# Comparing nanobody variants against a Eubacteriales aminopeptidase

The target is an aminopeptidase from Eubacteriales: MKIYVMVDIEGISGVYCSEQVTPASGRFAEGRKYMTEDINACVAGLRDAGVDEIIVHDCHGGSYSLNWADVSPEADGYICGTIGDSRYVDIDDCDGLILLGYHAMAGTAGAVLEHTYSSKRIQNMYINDVLVGETAVDAAIAGEHGVPVIMVSGDDKLCAEAKRFLPDVVTAQVKKGLSTQGAVLLPPEKAHRLIHDKAMEAVKKLPLIKPYVIPAPITHKIELMERCQLPNAAGKPYMNVIDGRAYSVAADSVEEARMRSGG

The starting nanobody, numbered sequentially along its chain, is: ELQLVESGGGLVQAGGSLTVSCAASGDTLDIGLMGWSRQAPGKERELVAEITYAGSTRYADTVKGRFTISRDNAKNTLYLQMNSLKPEDTAMYYCAAKDADEVMPFFVHWGQGTQVTVSG

Folding the sequences together gives this model.
Amino acid sequence: MKIYVMVDIEGISGVYCSEQVTPASGRFAEGRKYMTEDINACVAGLRDAGVDEIIVHDCHGGSYSLNWADVSPEADGYICGTIGDSRYVDIDDCDGLILLGYHAMAGTAGAVLEHTYSSKRIQNMYINDVLVGETAVDAAIAGEHGVPVIMVSGDDKLCAEAKRFLPDVVTAQVKKGLSTQGAVLLPPEKAHRLIHDKAMEAVKKLPLIKPYVIPAPITHKIELMERCQLPNAAGKPYMNVIDGRAYSVAADSVEEARMRSGG
Amino acid sequence: ELQLVESGGGLVQAGGSLTVSCAASGDTLDIGLMGWSRQAPGKERELVAEITYAGSTRYADTVKGRFTISRDNAKNTLYLQMNSLKPEDTAMYYCAAKDADEVMPFFVHWGQGTQVTVSG
């Protein structure tokens, strides 16, 4: 059994504010520490459940958030840094995907650090007229490779969103969102035990969880936060400018739509 | 808001070296991935090199071993050291960047470019 762990930082236990997730901030070091500790708890749960191969992918920003000195030796590999244009690296042979430290879509009330891929550019993202966040998009891309999302972790709003798109997913709620930059946090030891136990539960449930697949054709609509952020649509028949802050991309898959969305 | 200004382009003989640089400026600078792309006349723009905030790099096959990308995060400045230059390296060189939290697979900020011409 091979499990892929995709890790963001906003939904990590102990994280509640932008300074903890911003590389230039003096508090980024504590965010990196907490991220690494949640990863280690997840890896421990997967090993205790008998998983044979564990790949961890740091997907926050530029993928340099891990505390390399402190990562668990129980994982088989860690994906860091620039990997090209693909969302995942070699996910086709994985049996399940975990979305660790994820967050609710842009605009979710009371959700910690809510956004959808870009907090500065993207107001809303849709696939075939359904409002989506990173959880649904990342799950759909994995589903196109036959890989089910078996677990998510984050605040209560992330967990609720994940259940709406992925009814059978195991959730590890490590905090309760009070605002974009405020939360009720589980203490570290309790959060880590929860992540560990939920990872074990997710492995047991894996045979019952189906890949999330959105059928082609795909229309991927992006509503931008600001004027003058539209991509160049010239010479790109798959791209349609809707208005001064909205455009769509046509594709045969969600993964292709994501790659085409820059033009 | 974020502005990228390239400099250091010029005319150089084949086999020579040149360094181009890019200064980033703006009201709020939270810069993630940076890179260089180039466009020769009549060709599509192509990625040359990119570098993460933490210093991890990736290069196009056509420049591996000859070009070195680097960045100074304190000065928000990007560099491309180009060695063993060939006439085929003649192009407009563009600086590009993402915001630190941008995870979509494309650059969103672009400079105006600096011309590099390799003769002989």
């Amino acid at each position: 059994m091979k499990i892929y762990v995709m890790v963001d930082i906003e939904g990590i236990s102990g994280v509640y504010c932008s300074e903890q997730v911003t590389p230039a901030s003096g508090r980024f070091a504590e965010g990196r520490k907490y991220m690494t500790e949640d990863i280690n708890a997840c890896v421990a749960g997967l090993r205790d459940a008998g998983v044979d191969e564990i790949i961890v992918h740091d997907c926050h920003g530029g993928s340099y958030s891990l505390n390399w000195a402190d990562v668990s030796p129980e994982a088989d590999g860690y994906i860091c840094g620039t990997i090209g244009d693909s969302r995942y690296v070699d996910i086709d042979d994985c049996d399940g995907l975990i979305l660790l430290g994820y967050h609710a879509m842009a605009g979710t009330a009371g959700a910690v650090l809510e956004h959808t891929y870009s907090s500065k550019r993207i107001q809303n993202m849709y696939i075939n007229d359904v409002l989506v966040g990173e959880t649904a998009v990342d799950a759909a891309i994995a589903g196109e490779h036959g890989v089910p999302v078996i677990m998510v972790s984050g605040d209560d709003k992330l967990c609720a969103e994940a259940k709406r798109f992925l009814p059978d997913v195991v959730t590890a709620q490590v905090k309760k969102g009070l605002s974009t930059q405020g939360a009720v946090l589980l203490p570290p030891e309790k959060a880590h035990r929860l992540i560990h136990d939920k990872a074990m539960e997710a492995v047991k449930k894996l045979p019952l969880i189906k890949p999330y697949v959105i059928p082609a054709p795909i229309t991927h609509k992006i509503e931008l936060m600001e004027r003058c952020q539209l991509p160049n649509a010239a010479g790109k028949p798959y791209m349609n400018v809707i208005d001064g802050r909205a455009y769509s991309v046509a594709a045969d898959s969600v993964e292709e739509a994501r790659m085409r969305s820059g033009g | 808001e974020l502005q990228l200004v390239e400099s250091g382009g010029g005319l150089v003989q084949a086999g020579g070296s040149l360094t181009v640089s890019c200064a980033a400026s703006g009201d709020t600078l939270d810069i993630g991935l940076m890179g260089w792309s180039r466009q020769a006349p009549g060709k599509e723009r192509e990625l040359v090199a990119e570098i993460t905030y933490a210093g991890s790099t990736r290069y196009a096959d056509t420049v591996k071993g000859r070009f070195t990308i680097s960045r100074d995060n304190a000065k928000n400045t990007l560099y491309l050291q180009m060695n063993s230059l060939k006439p085929e390296d003649t192009a407009m060189y563009y600086c590009a960047a993402k915001d630190a939290d941008e995870v979509m697979p494309f650059f969103v900020h672009w400079g105006q470019g600096t011309q590099v011409t390799v003769s002989g």

All structures and changes in binding described here come from computational prediction, not from laboratory measurement.

## Glu102→Asp

What happens when the acidic side chain at position 102, in the nanobody's CDR3 loop, is shortened by one carbon?

Result: The variant ranks higher than the starting design and becomes the current lead. Like glutamate, aspartate forms a hydrogen bond with target Ser118 and a salt bridge with target Arg121, but it also rests against Ser118. Elsewhere, binder Arg58 gains contact with target Gly84 and a salt bridge to Asp85. The shorter, less flexible acid may hold the same charge in a snugger fit.

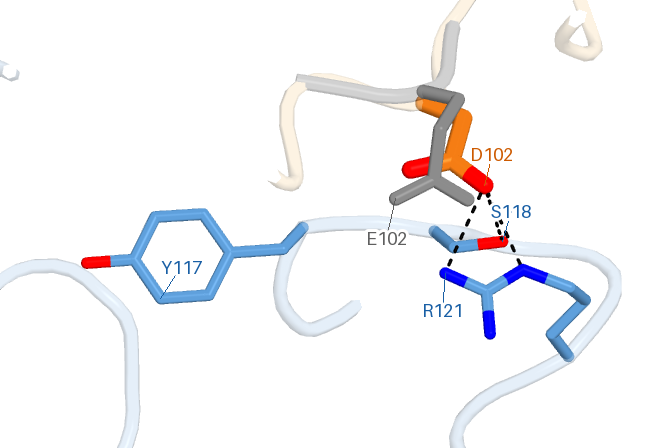
Glu102→Asp, with the old side chain in gray, the new one in orange, and target Tyr117, Ser118 and Arg121 in blue. These views use one predicted model apiece and draw its polar contacts as dashes; the text follows the consensus of the predictions, so the two can differ.

## Ala54→Met

Does it matter if a small alanine in CDR2 becomes a long, flexible methionine?

Result: The ranking is essentially unchanged, and the current lead keeps Ala54. Both residues lie against target Tyr64, and the extra hydrophobic length finds no new partner.

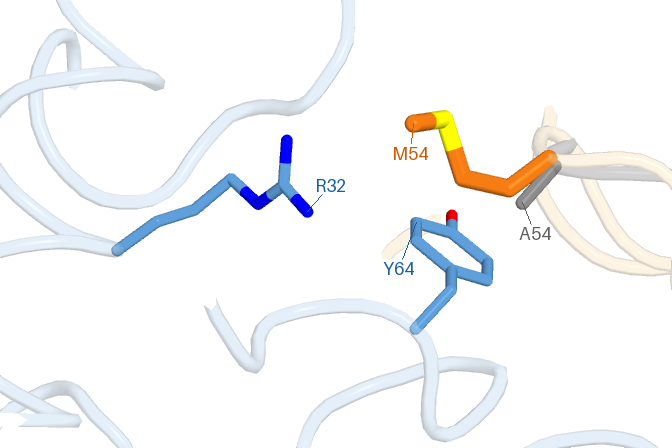
Ala54→Met, shown with target Arg32 and Tyr64.

## Asp102→Asn

How does the design fare with a neutral amide of nearly the same shape at position 102?

Result: It ranks far lower, so Asp102 stays. The prediction cannot place this nanobody reliably, leaving no new contacts to interpret. Asparagine can still form hydrogen bonds but cannot make a salt bridge with target Arg121, which suggests that the negative charge is what matters.

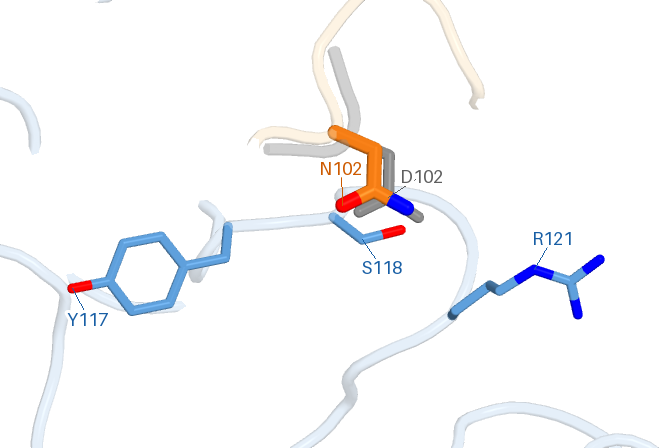
Asp102→Asn, shown with target Tyr117, Ser118 and Arg121.

## Asp101→Leu

What if the neighboring CDR3 aspartate gives way to a hydrophobic leucine?

Result: The replacement is predicted to diminish binding and is dropped. Asp101 hydrogen-bonds to both the backbone and side chain of target Ser119, whereas leucine leans on target Val21 instead. A bulky nonpolar group may be poorly suited to this polar spot.

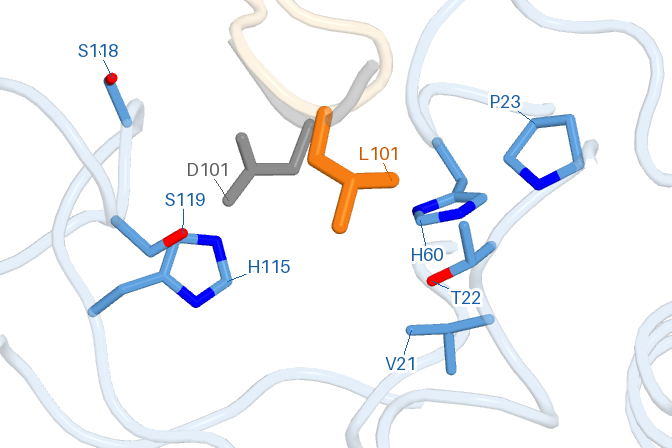
Asp101→Leu among target residues including Val21, His115 and Ser119.

## Asp101→Gly

And if position 101 has no side chain at all?

Result: This variant ranks about level with the current lead, which retains Asp101. Glycine gives up the bonds to target Ser119 and only grazes target Gly61 and Tyr117. Those bonds therefore appear dispensable, and leucine's penalty probably comes more from what it adds than from what it removes.

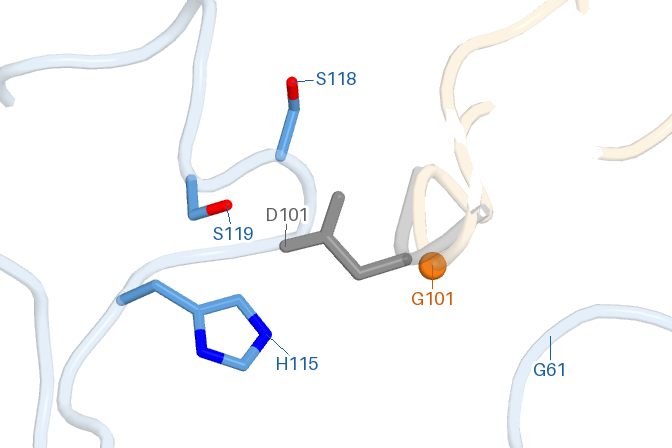
Asp101→Gly, shown with target Gly61, His115, Ser118 and Ser119.

## Thr52→Leu

What does a larger, nonpolar side chain do at position 52 in CDR2?

Result: Predicted binding hardly moves, and leucine is not adopted. Threonine sits against target Tyr64, while leucine contacts target Gly62, Gly81 and Thr82. Binder Asp27 also gains a salt bridge to target Lys120, which binder Asp30 now touches. Added contacts do not necessarily add up to an advantage.

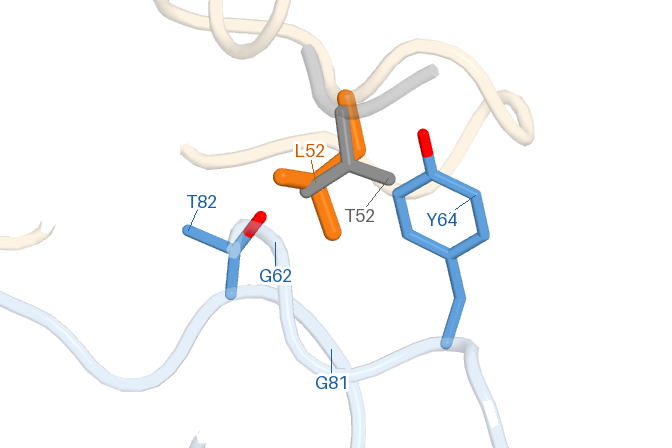
Thr52→Leu beside target Gly62, Tyr64, Gly81 and Thr82.

## Leu29→Asp/Val103→Ala

What follows from placing an acid in CDR1 while trimming a valine in CDR3?

Result: The pair outperforms the current lead in silico, and both replacements are carried forward. Leu29 has no lasting contact with the target, and Asp29 only brushes target Thr22 and Ala24. Ala103 loses valine's contact with target Gly61 but still lies against Tyr117, and its backbone keeps the hydrogen bonds to the target's Tyr117 backbone and to Arg258. Such main-chain bonds need no large side chain.

Binder Asp30 takes over from Asp99 in touching target Lys120, and binder Arg58 leaves target Thr82. These shifts do not clearly explain the gain, and neither replacement can be credited alone.

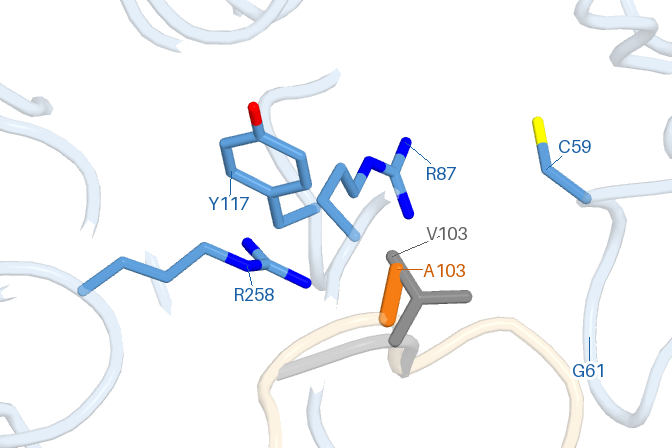
Val103→Ala among target residues including Gly61, Tyr117 and Arg258.

## Thr52→Asn

How does a polar amide compare with threonine at position 52?

Result: Asparagine is predicted to boost binding and joins the current lead. In the preceding design, Thr52 only skims target Gly62, Tyr64 and Thr82. Asn52 hydrogen-bonds to the Gly62 backbone and settles against the other two. Nearby, binder Ser56 gains hydrogen bonds with target Thr82, involving both backbone and side-chain atoms. The amide may help seat CDR2 through a bond that leucine's side chain cannot offer.

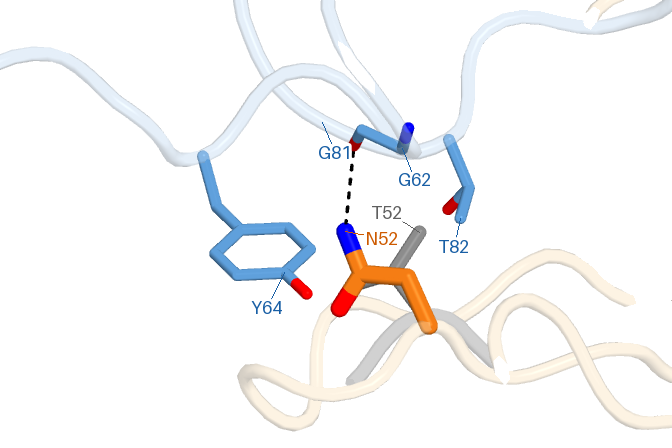
Thr52→Asn beside target Gly62, Tyr64, Gly81 and Thr82.

## Ala54→Arg/Asp102→Arg

What is the effect of putting arginine into both CDR2 and CDR3?

Result: The variant underperforms severely in silico and is set aside. No dependable bound arrangement emerges. In the current lead, Ala54 touches target Tyr64 and Asp102 pairs with target Arg121. Reversing the charge at 102 plausibly turns attraction into repulsion, although the arginine at 54 could also contribute.

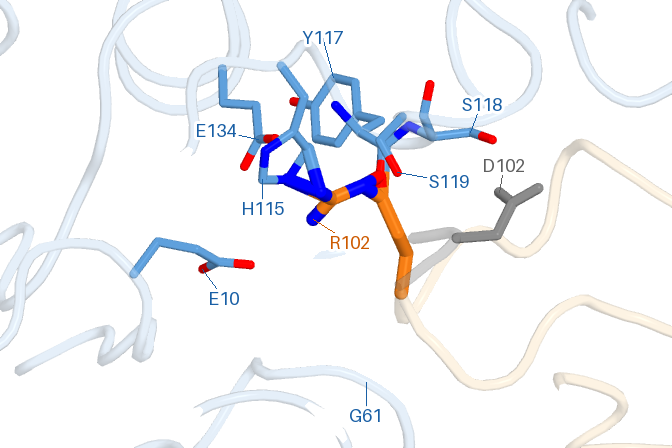
Asp102→Arg, shown with target residues including His115, Tyr117 and Ser118.

## Tyr53→Val

What if the aromatic ring at CDR2 position 53 is exchanged for a compact, branched side chain?

Result: The two designs rank about equally, and Tyr53 remains. Valine keeps the contact with target Tyr64 but not with Pro23, and binder Asp101 loses its bond to the target's Ser119 backbone. Neither lost interaction seems essential.

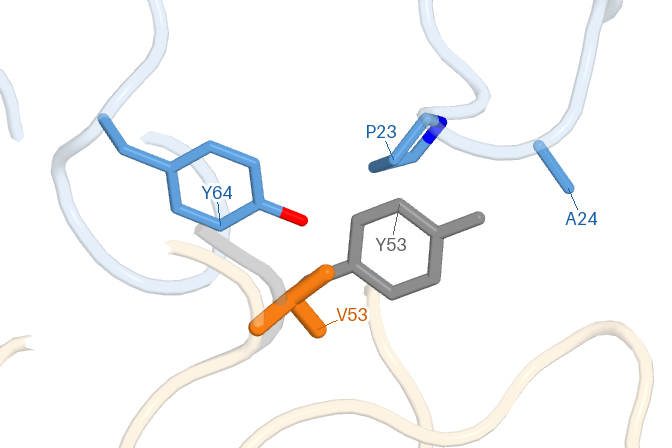
Tyr53→Val near target Pro23, Ala24 and Tyr64.

## Met104→Tyr

How does the design respond when a CDR3 methionine becomes tyrosine?

Result: It ranks lower, so Met104 is kept. Methionine nestles against a hydrophobic patch formed by target Tyr117, Ile122 and Met125. Tyrosine retains these partners, reaches target Arg258 and Ser261, and hydrogen-bonds to target His220. Binder Arg58 gains a salt bridge to target Asp85, while the backbone of binder Ser56 loses its bond to target Thr82. The contacts alone do not account for the decline; a rigid ring may simply fit less comfortably than a pliable chain.

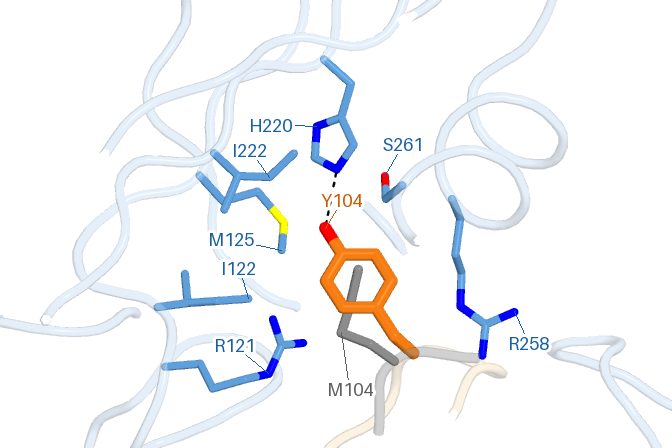
Met104→Tyr among target residues including Ile122, Met125, His220 and Arg258.

## Ser56→Ile/Asp101→Ser

What comes of combining isoleucine at CDR2 position 56 with serine at CDR3 position 101?

Result: The combination is predicted to diminish binding sharply, and neither replacement is kept. Ile56 loses serine's hydrogen bonds to target Thr82 and makes only glancing contact with it and Gly81. Binder Asn52 and Thr57 lose their hold on Thr82 too, although binder Arg58 gains a salt bridge to target Asp85.

Ser101 lacks aspartate's bonds to target Ser119 and merely skirts the target's Tyr117 to Lys120 stretch. Since glycine is tolerated at 101, the CDR2 disruption is the likelier cause, but this variant cannot separate the two.

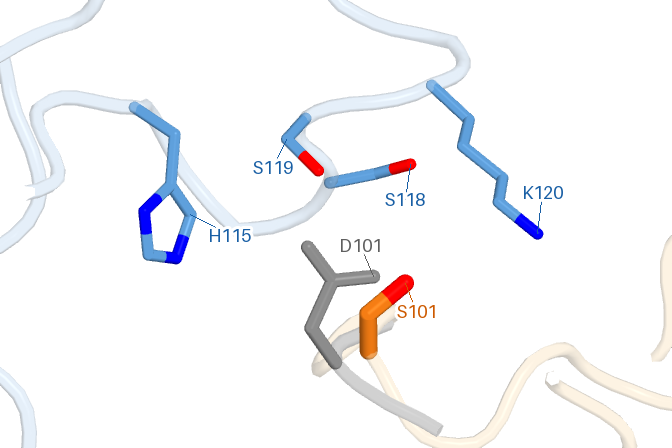
Asp101→Ser, shown with target His115, Ser118, Ser119 and Lys120.

## Asp101→Asn

What happens when position 101 keeps its size but loses its charge?

Result: There is no appreciable change in rank, and the current lead stands. Asparagine hydrogen-bonds to target His115 in place of Ser119. Binder Asp99 regains contact with target Lys120, while binder Ala100 parts from target Pro23. The same replacement is very costly at 102, so adjacent aspartates can evidently play quite different roles.

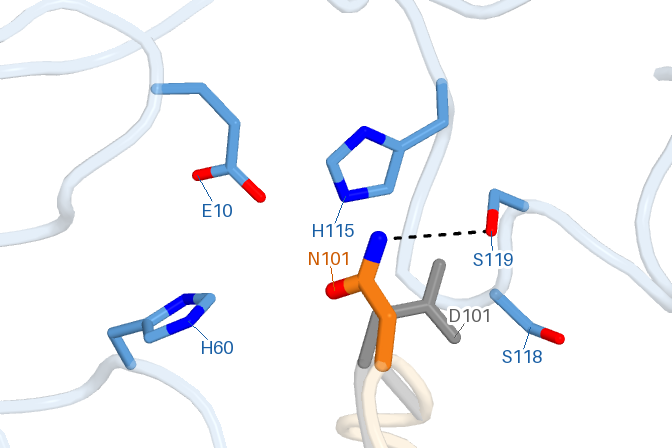
Asp101→Asn among target residues including His60, His115 and Ser119.

## Tyr53→Phe

Does removing just the hydroxyl group from binder Tyr53 make a difference?

Result: The variant performs comparably in silico and is not taken forward. Phenylalanine meets target Pro23 and Tyr64 just as tyrosine does, suggesting that the hydroxyl contributes little.

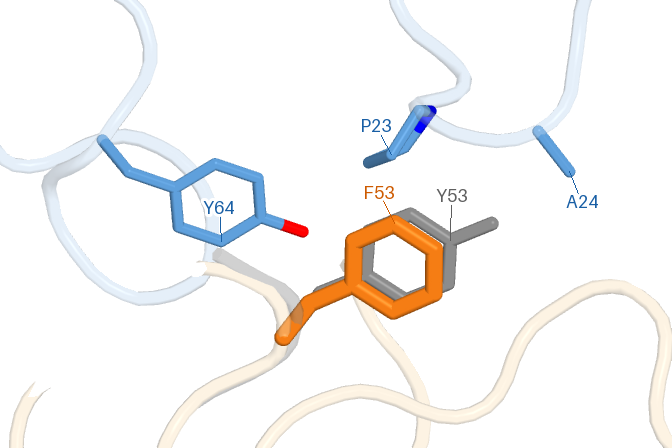
Tyr53→Phe near target Pro23, Ala24 and Tyr64.

## Asp29→Glu

What if the acid at CDR1 position 29 grows by one carbon?

Result: Predicted binding stays much the same, and Asp29 is retained. Aspartate has faint contact with target Thr22 and Ala24, and glutamate with Ala24 alone. At this fringe of the interface, the acid's length seems unimportant.

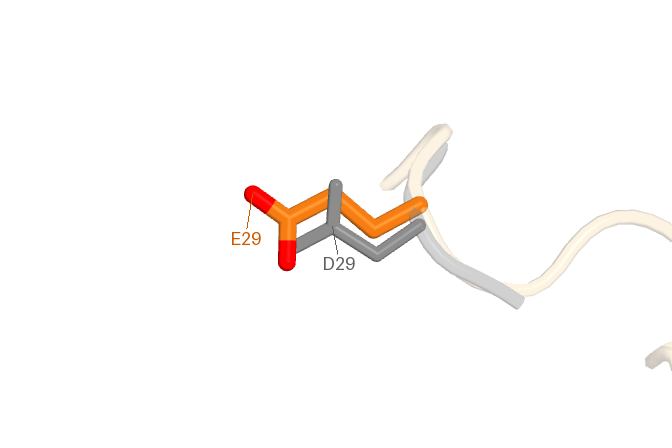
Asp29→Glu, with no target residue close enough to be drawn.

## Pro105→Tyr/Phe106→Gln

How do tyrosine and glutamine fare in place of the adjacent proline and phenylalanine in CDR3?

Result: Together they rank far below the current lead and are discarded. Tyr105 keeps proline's contacts with target Asp85 and Met259 but loses Arg258. Gln106 still touches target Gly262 and adds a hydrogen bond to the Gly263 backbone, yet lacks phenylalanine's contacts with target Arg121 and Ser261. Binder Asp101 also loses its bond to the target's Ser119 backbone.

Proline may hold the loop in shape while phenylalanine supplies a broad packing surface. Losing either or both could explain the drop.

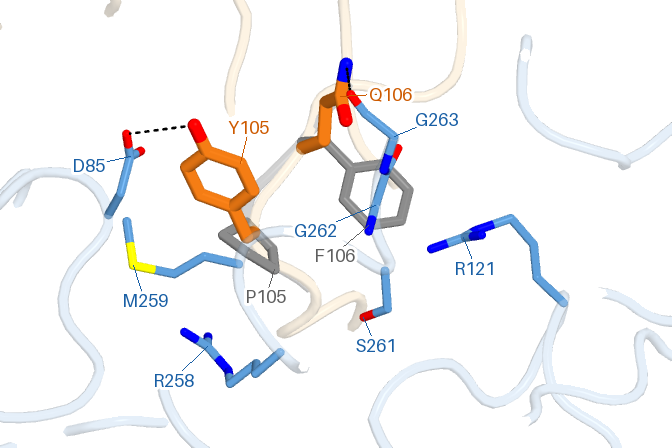
Pro105→Tyr/Phe106→Gln among target residues including Asp85, Arg121, Arg258 and Gly262.

## Ser56→Lys

What does a long, positively charged side chain do at CDR2 position 56?

Result: Lysine underperforms in silico, so Ser56 stays. Serine's hydrogen bonds with target Thr82 give way to a marginal touch. Isoleucine loses the same bonds in its paired variant, which suggests that this close approach suits a small residue with a hydroxyl group.

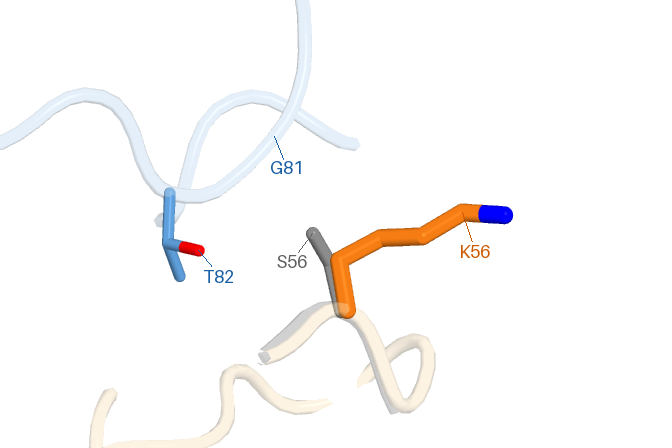
Ser56→Lys beside target Gly81 and Thr82.

## Leu29→Asp/Thr52→Asn/Glu102→Asp/Val103→Ala

The best design overall carries these four replacements. It ranks far higher than the starting nanobody, and its interface is predicted with confidence.

Its sequence is: ELQLVESGGGLVQAGGSLTVSCAASGDTDDIGLMGWSRQAPGKERELVAEINYAGSTRYADTVKGRFTISRDNAKNTLYLQMNSLKPEDTAMYYCAAKDADDAMPFFVHWGQGTQVTVSG

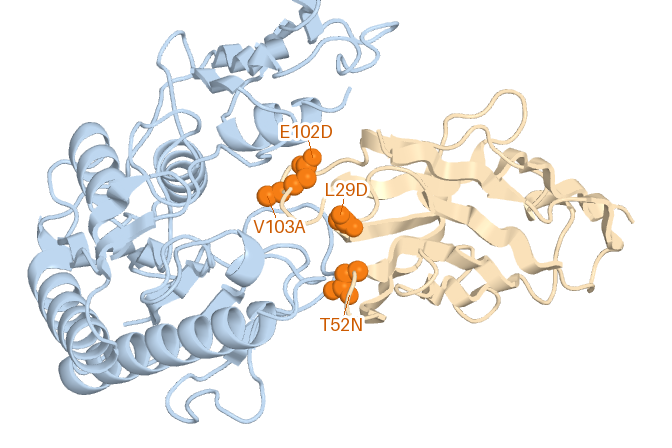
The whole final complex, with the target in pale blue, the binder in pale orange and the side chains that differ from the start as orange spheres.

## What this target wants from a binder

In CDR3, the predictions favor a short acid at 102, facing target Ser118 and Arg121. Alanine is enough at 103, where the backbone bonds to target Tyr117 and Arg258. Flexible methionine is preferred to tyrosine at 104, against target Tyr117, Ile122 and Met125, and binder Pro105 and Phe106 are best kept as a pair.

In CDR2, they favor compact polar residues: asparagine at 52 to reach the target's Gly62 backbone, and serine at 56 to bond with target Thr82. There is more latitude at binder positions 53 and 54, which tolerate the nonpolar alternatives tried, while 29 in CDR1 accepts either acid and 101 in CDR3 accepts aspartate, asparagine or glycine.

The predictions argue against neutralizing position 102 and against leucine at 101, tyrosine at 104 or lysine at 56. Arginine at 102 and isoleucine at 56 also look unfavorable, though each appears only alongside another replacement. Overall, matched charge and closely fitting side chains fare better than added bulk.